The target is a DUF732 domain-containing protein from Cyanophyceae: MRRYLLALSFAGCLAIAVPPQVHSQSNVLDPVRPKNSPLAKSMCDQFRKLNAQGISAKSQASISSLASSQGLSYIDADVRTTYVIAIHCSTVF

The starting binder is a nanobody of 115 residues: QLQLVESGGGLVQAGGSMRLSCAASRNIVGYLMGWHRQAPGKQRELVAKIWGGVTSYADSVKGRFTISRDNTKNTVYLQMNSLKVEDTAVYYCAALGFGSHFTYWGQGTQVTVSS

Predicted structure:
């Protein structure tokens, strides 16, 4: 049975703030959803180092590296990165 | 494509208050919105950010500054209370969208806090 996220943007559903792939979104965000997630804190540390070098944590190189190291597609790495920046990393933008 | 225009800056006495506004040229739902500032001779620093209903602040401004947004006006605000001379800087609005690899920046608005 197929699930479509595109209907969420049309209907103004509660899930607007999450990426368009419901199935992927659940699996992608679960490891970083807890406030004390060790993975999220590790990612924030990486992002702070990148920002100190003038490099965006959302750069293509950064997301590709995370996709490889975390075993994610590029899109899923971008989803996880965006969530972690927004929710966990107080000094990262 | 996305344009950000800051307003509300100016001269204010230490201990005073000021509100900055950032008007976006299109819908900002889903964007990570932030305020950054740059004092003369210093690196630009993140001051506050908001995504959905979740906010986050630099330690130097916690308890004094409040970020908020009005999605019906596509506008983000920075309420600054108990201002200090060290808050003197150009304040920049920033936006980062899902799937975007770069940050949109406004032109900046000067805030000057006199003692």
């Amino acid at each position: 049975m197929r699930r479509y996220l595109l209907a969420l943007s049309f209907a103004g559903c509660l899930a607007i703030a999450v990426p368009p792939q419901v199935h992927s979104q659940s699996n992608v965000l679960d490891p970083v959803r807890p406030k004390n997630s060790p993975l999220a804190k590790s990612m924030c540390d990486q992002f702070r180092k990148l920002n100190a070098q003038g490099i965006s944590a959302k750069s293509q190189a950064s997301i590709s590296s995370l996709a490889s190291s975390q075993g994610l597609s590029y899109i899923d790495a971008d989803v996880r990165t965006t969530y972690v920046i927004a929710i966990h990393c107080s000094t990262v933008f | 494509q996305l344009q950000l225009v800051e307003s509300g800056g100016g001269l204010v006495q230490a201990g005073g208050s000021m509100r900055l506004s950032c008007a976006a040229s299109r819908n900002i739902v889903g964007y990570l919105m932030g305020w950054h500032r740059q004092a003369p001779g210093k690196q630009r620093e993140l001051v506050a950010k908001i995504w959905g209903g979740v906010t986050s602040y630099a330690d130097s401004v916690k308890g004094r500054f409040t970020i908020s947004r009005d999605n019906t006006k596509n506008t983000v605000y920075l309420q600054m209370n108990s201002l200090k001379v060290e808050d003197t800087a150009v304040y920049y609005c920033a936006a980062l969208g899902f799937g975007s690899h770069f940050t949109y920046w406004g032109q900046g608005t000067q805030v000057t806090v006199s003692s």

The site combines a helical stretch of the target, from Tyr74 to Ile87, with loop residues, chiefly Lys58 and the tail from Cys89 to Phe93. Binder residues Leu32, His36, Leu46, Lys49, Ala94, Leu96 and Thr103 gather around the target's Phe93, and Lys49 also hydrogen-bonds to the backbone of target Ile85, Cys89 and Val92. The binder's CDR2 loop covers the end of the helix near the tail, while CDR3 lies along its earlier turns.

Residues are numbered sequentially, not by an antibody scheme. All structures and effects on binding are computed, so they are plausible estimates and not measurements. Each step applies a set of swaps to the baseline, the best design so far.

## Step 1: L96E/F98L/G99Y/H101E

In CDR3, Leu96 rests against target Lys58 and Phe93, and Phe98 against target Val79 and Thr82. Gly99 grazes target Lys58 and Asp78, while His101 hydrogen-bonds to target Tyr74.

Were the binder to take on these swaps, the predicted result would be a large loss of binding. The variant cannot be placed reliably on the target. Putting a charge beside the target's Phe93 ring may be costly, though any of the swaps could contribute.

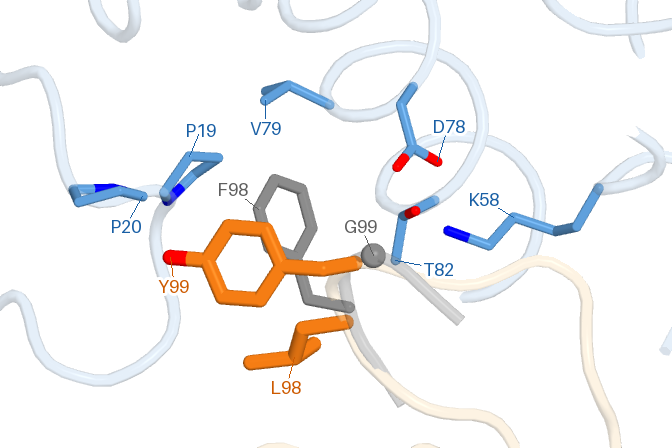
F98L/G99Y overlaid on the earlier pose, with old side chains gray, new ones orange, and target residues, including Lys58, Asp78, Val79 and Thr82, blue. Here and below, any dashes link polar atoms that lie close in one sampled model; the discussion ignores those that don't recur across predictions.

## Step 2: L32I/G34E

In CDR1, Leu32 lies against target Phe93, and Gly34 just reaches the same residue.

Once L32I/G34E is made, the binder is expected to grip far more loosely than the baseline does. No dependable pose emerges. Glutamate at position 34 plausibly brings bulk and charge into a confined, nonpolar space.

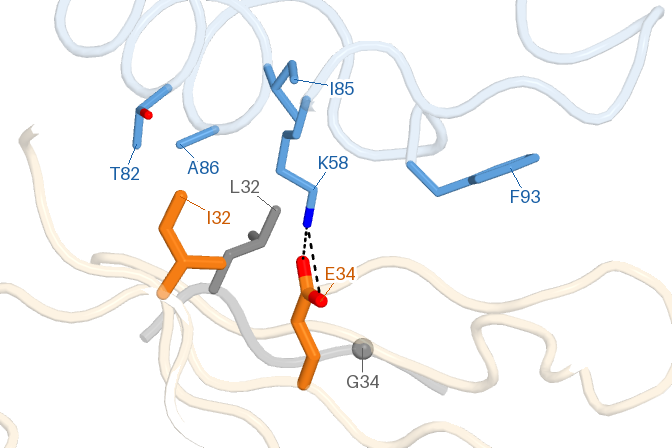
L32I/G34E with target Ile85, Ala86 and Phe93.

## Step 3: F98Y/F102G

The binder's Phe98 covers target Val79 and Thr82. Phe102, further along CDR3, has no lasting contact with the target.

With F98Y/F102G, the predicted hold tightens, and this variant becomes the baseline. Tyr98 keeps the same partners, while Gly102 forms a backbone-to-backbone hydrogen bond with target Lys58. Glycine may let the loop approach more closely, but the two swaps are not tested apart.

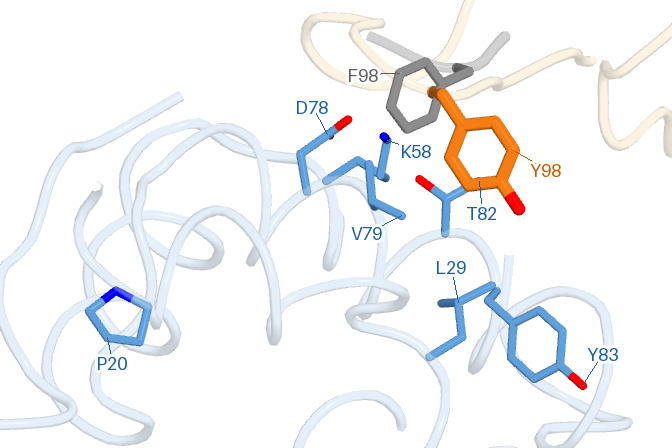
F98Y with target Asp78, Val79, Thr82 and Tyr83.

## Step 4: L32Q/K49Y/W51E/Y98Q

Binder Leu32 now touches target Ala86 and Phe93. In CDR2, Lys49 bonds to the backbone of target Ile85, Cys89 and Val92, and Trp51 covers target Tyr83, Ala86 and Ile87. Tyr98 meets target Val79 and Thr82.

Were these swaps adopted, modelled binding would fall sharply. There is no trustworthy pose to inspect. The likely cost is that polar groups replace hydrophobic packing surfaces just as the lysine's hydrogen-bonding amino group disappears.

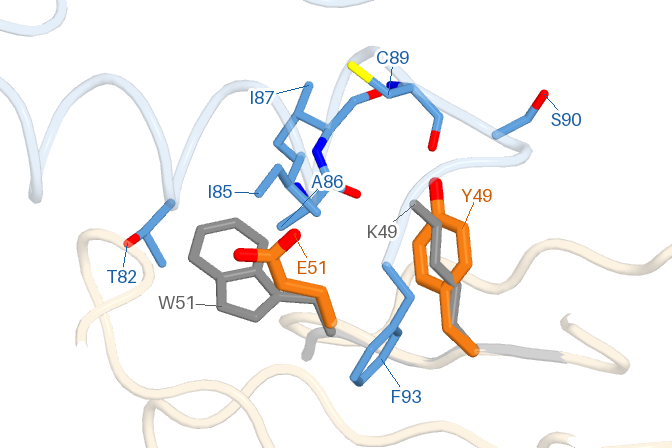
K49Y/W51E overlaid on the earlier pose, with target Ile85, Ala86, Ile87, Cys89 and Phe93.

## Step 5: W51F/V54L

In CDR2, Trp51 spans target Tyr83, Ala86 and Ile87, whereas Val54 only brushes that isoleucine.

Once W51F/V54L is made, the binder is predicted to grip more tightly, and both swaps join the baseline. Phe51 gives up target Tyr83 but keeps its other partners, and Leu54 settles against target Ile87. A smaller ring paired with a longer aliphatic side chain probably fits this hydrophobic patch better.

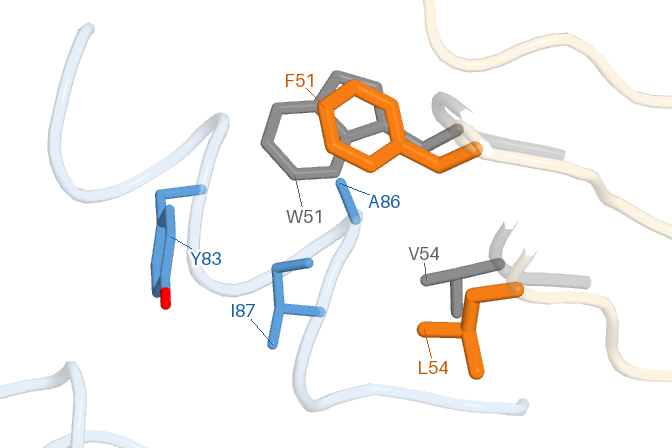
W51F/V54L with target Tyr83, Ala86 and Ile87.

## Step 6: G34A/F51W/S56I/G97Q

Binder Gly34 skims target Phe93, and Phe51 covers target Ala86 and Ile87. Ser56 in CDR2 hydrogen-bonds to the backbone of target Ser90, and the backbone of Gly97 in CDR3 bonds to target Lys58.

With these swaps, the computed hold loosens greatly. Ala34 meets target Phe93, Trp51 regains target Tyr83 and Gln97 keeps its bond, but Ile56 loses the serine's. Binder Leu46 and Lys49 both come away from target Phe93, and Lys49 loses its bond to target Val92. Even a methyl group at position 34 may displace the target's tail.

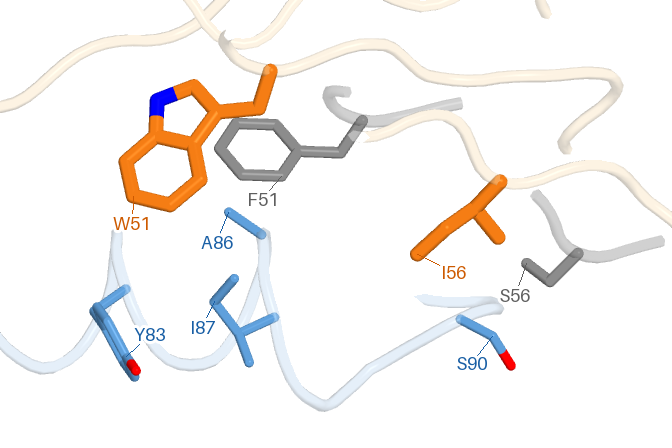
F51W/S56I with target Tyr83, Ala86, Ile87 and Ser90.

## Step 7: G99R/G102Y

Both CDR3 glycines hydrogen-bond through their backbones, Gly99 to target Asp78 and Gly102 to target Lys58.

Were the binder to take on G99R/G102Y, a large loss of binding would be expected. Arg99 only grazes those target residues, forming no salt bridge, and Tyr102 finds no stable partner. In CDR2, Phe51 parts from target Ile87 and Ser56 loses its bond to target Ser90, which suggests that the disturbance spreads across the interface.

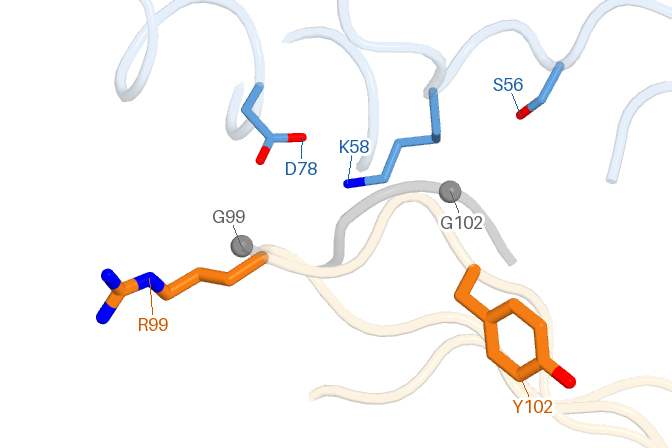
G99R/G102Y with target Ser56, Lys58 and Asp78.

## Step 8: L96Y/T103Y

Leu96 and Thr103, both in CDR3, flank the target's Phe93.

Once both become tyrosine, the modelled grip is far looser than the baseline's. The binder's position is uncertain, so contacts cannot explain the result. The added rings may crowd the space that the target's own ring needs.

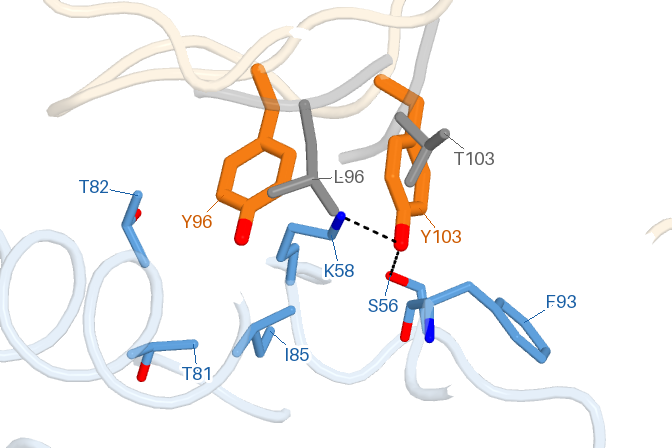
L96Y/T103Y with target Lys58, Thr82, Ile85 and Phe93.

## Step 9: G97N/G102Y

The binder's Gly97 and Gly102 each hold target Lys58 through a main-chain hydrogen bond.

With G97N/G102Y, the predicted hold becomes much weaker, and no convincing pose is found. Glycine permits backbone angles that most residues resist, so the altered CDR3 may struggle to fold around the target's lysine.

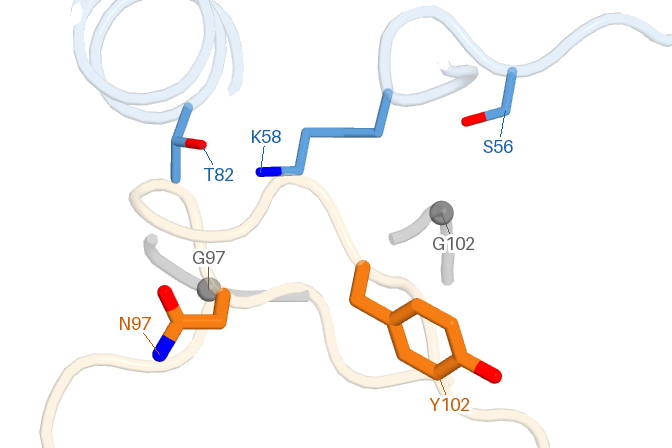
G97N/G102Y overlaid on the earlier pose, with target Ser56, Lys58 and Thr82.

## Step 10: G102Y/T103P

Binder Gly102 bonds to the backbone of target Lys58, and its neighbor Thr103 leans on target Phe93.

Were this pair swapped in, computed binding would drop steeply. Pro103 still touches target Phe93, but Tyr102 makes no consistent contact. As in step 7, the lost backbone bond is a likely cause, although proline may also restrict the loop.

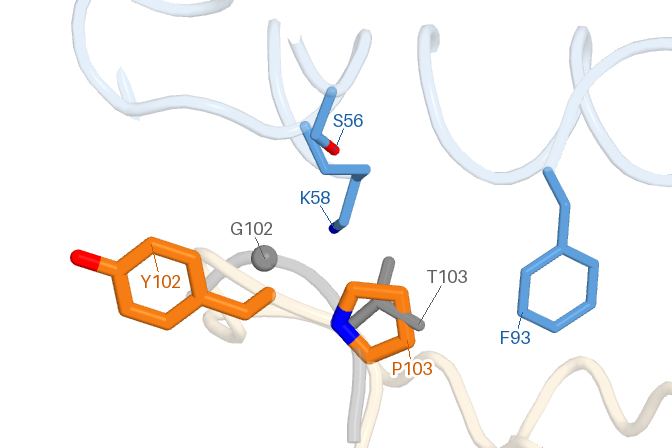
G102Y/T103P with target Ser56, Lys58 and Phe93.

## Step 11: L54N/G97P

Leu54 in CDR2 sits against target Ile87, while the backbone of Gly97 in CDR3 bonds to target Lys58.

Once L54N/G97P is made, the binder is expected to grip much more loosely. Asn54 still reaches the isoleucine, but Pro97 loses the bond and scarcely meets the lysine. Proline's rigid ring probably distorts the loop, and a polar amide is a poor match for a hydrocarbon surface.

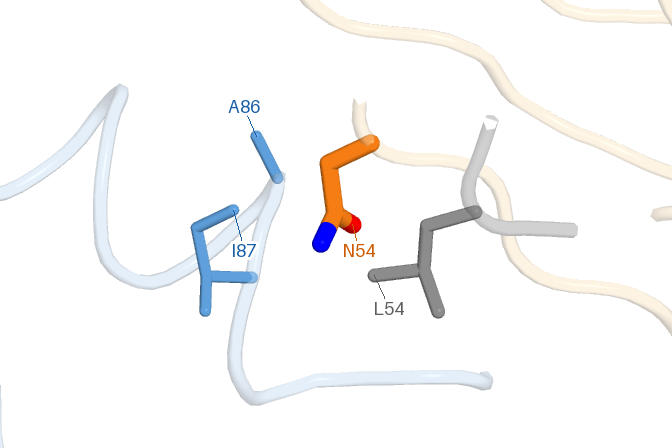
L54N with target Ala86 and Ile87.

## Step 12: G34Y/G99H

Binder Gly34 lies at the edge of target Phe93, and the backbone of Gly99 bonds to target Asp78.

With G34Y/G99H, the modelled hold loosens severely, leaving no reliable pose. Obstruction of the target's ring would fit the earlier results with glutamate and alanine at position 34, though His99 may share the responsibility.

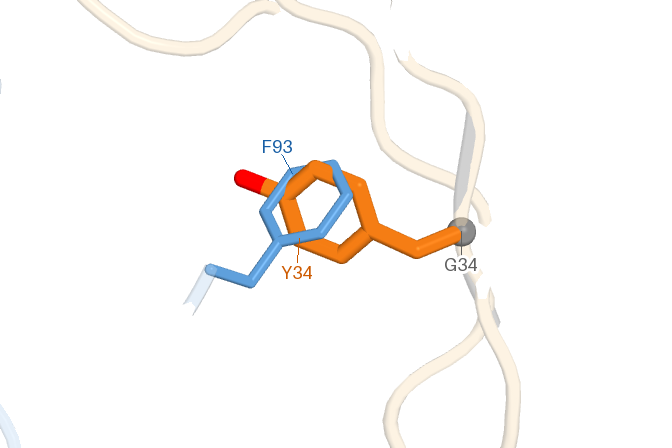
G34Y overlaid on the earlier pose, with target Phe93.

## Step 13: A95F/G102D

Ala95, near the base of CDR3, makes only glancing contact with target Phe93. Gly102 pairs with the backbone of target Lys58.

Were the binder to take on A95F/G102D, the predicted loss of binding would be large. The complex is too uncertain to interpret in detail. A bulky residue at the loop's base, or the loss of the glycine, could reshape CDR3.

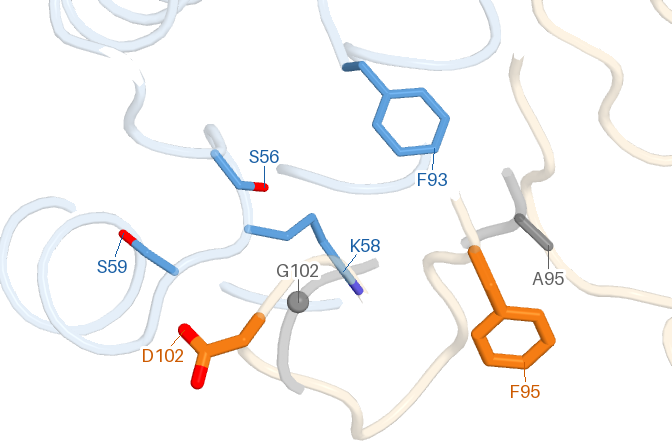
A95F/G102D with target Ser56, Lys58, Ser59 and Phe93.

## Step 14: S56T/H101E

The binder's Ser56 touches target Ser90 and bonds to its backbone. His101, in this baseline, only brushes target Lys58.

Once S56T/H101E is made, the computed grip is looser than the baseline's, though the drop is smaller than the preceding ones. Thr56 stays against target Ser90 without the hydrogen bond, and Glu101 has no regular partner. Threonine's extra methyl may turn its hydroxyl away, showing how a conservative swap can still cost a bond.

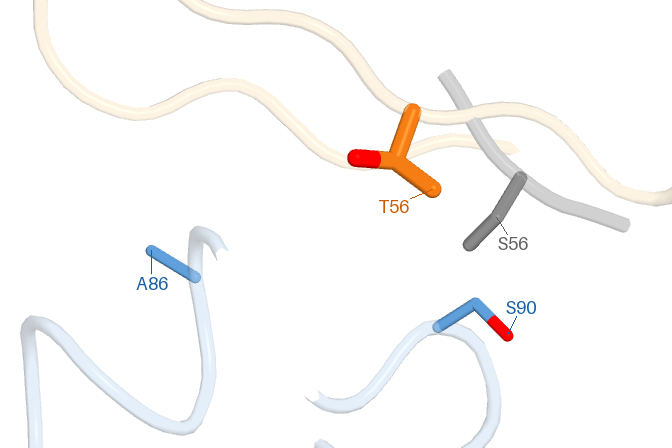
S56T with target Ala86 and Ser90.

## Step 15: F51W/L54I/S56G/G102P

In CDR2, Phe51 covers target Ala86 and Ile87, Leu54 adjoins that isoleucine, and Ser56 bonds to target Ser90. Gly102 in CDR3 bonds to target Lys58.

With these swaps, the predicted hold loosens greatly and the pose shifts. Trp51 and Ile54 still meet the helix, but Gly56 and Pro102 lose contact. Binder Leu32 gains target Ile85, and Gly99 bonds to target Lys58 in place of Gly97, while Tyr98 leaves target Val79 and Thr82. The new contacts apparently cannot replace the lost anchors.

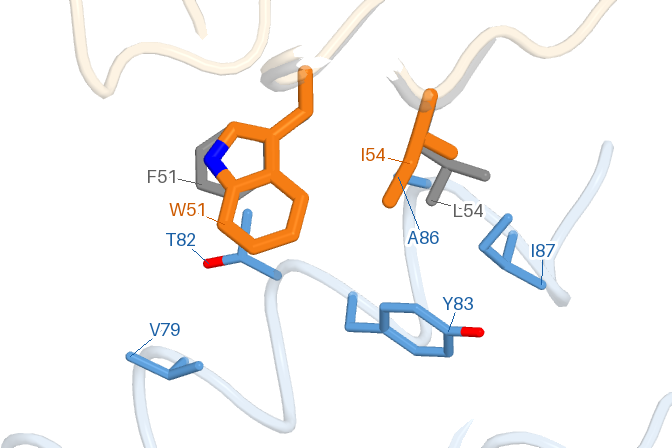
F51W/L54I, with the old binder overlaid on the new pose, beside target Thr82, Tyr83, Ala86 and Ile87.

## Step 16: F51W/Y98F

Both swaps restore starting residues. Binder Phe51 currently touches target Ala86 and Ile87, and Tyr98 touches target Val79, Thr82 and Tyr83.

Were both reversed, the expected result would be a large loss of binding. Trp51 keeps the same partners, while Phe98 no longer reaches target Tyr83. So small a change in contacts does not fully explain the drop, but it suggests that the smaller ring at 51, the hydroxyl at 98, or both matter here.

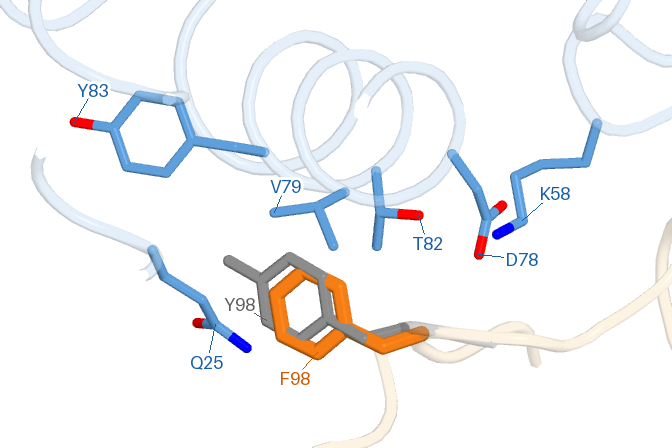
Y98F with target Asp78, Val79, Thr82 and Tyr83.

## Step 17: G53T/S56D/S100Q/H101P

In CDR2, Gly53 has no persistent target contact, and Ser56 bonds to the backbone of target Ser90. In CDR3, Ser100 grazes target Lys58 and Asp78, and His101 grazes the same lysine.

Once these swaps are made, the binder is predicted to grip more tightly, and all are carried forward. Asp56 stays against target Ser90 and bonds to the backbone of target Thr91. The Gln100 backbone bonds to target Lys58 and Asp78, Pro101 rests on target Tyr74 and Asp78, and Thr53 remains unengaged.

Elsewhere, binder Leu32 and Leu96 gain target Ile85, while Lys49 leaves target Ser90 and Thr103 leaves target Phe93. Aspartate is well suited to accepting a backbone hydrogen bond, and proline may steady CDR3 against the helix, but no single swap can be credited.

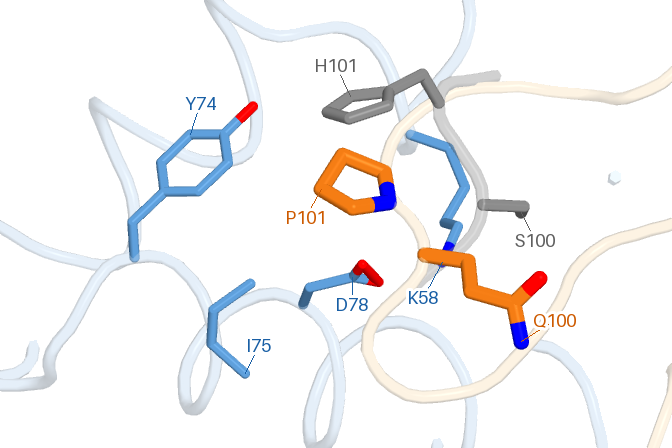
S100Q/H101P with target Lys58, Tyr74, Ile75 and Asp78.

## The design and its interface

The best design overall carries W51F/G53T/V54L/S56D/F98Y/S100Q/H101P/F102G and is predicted to bind far better than the starting nanobody.

Its sequence is: QLQLVESGGGLVQAGGSMRLSCAASRNIVGYLMGWHRQAPGKQRELVAKIFGTLTDYADSVKGRFTISRDNTKNTVYLQMNSLKVEDTAVYYCAALGYGQPGTYWGQGTQVTVSS

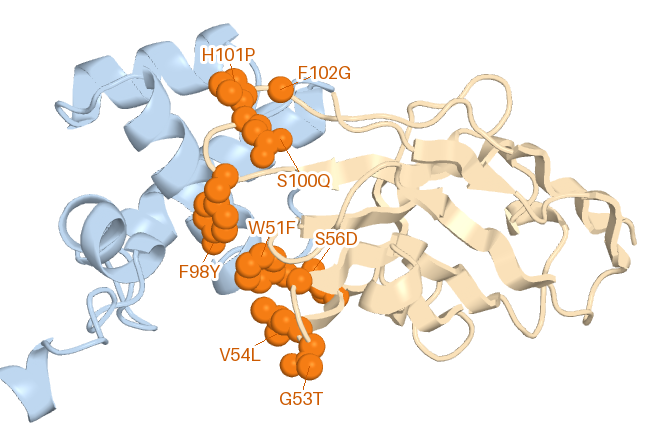
The whole final complex, with the target pale blue, the binder pale orange and side chains that differ from the start as orange spheres.

The predictions favor a close-fitting pocket for the target's Phe93, built from binder Leu32, His36, Leu46, Lys49, Ala94 and Leu96, with Gly34 leaving room. Beside it, they favor side chains that hydrogen-bond to the target's backbone: Lys49 to target Ile85, Cys89 and Val92, and aspartate or serine at binder position 56 to the target's tail.

Along the helix, the preferred surfaces are largely hydrophobic. Binder Phe51 and Leu54 cover the patch at target Ala86 and Ile87, Tyr98 covers target Val79, Thr82 and Tyr83, and Pro101 meets target Tyr74. Target Lys58 and Asp78, although charged, are held mainly by the CDR3 backbone, and the best designs have glycine at 97, 99 and 102.

Because swaps always come in groups, advice on individual positions remains an inference. With that limit, the predictions argue against charge or extra bulk in the pocket for target Phe93, against small polar or charged replacements for binder Phe51, Leu54 and Tyr98, against residues at 56 that forfeit the hydrogen bond, and against adding side chains to the CDR3 glycines.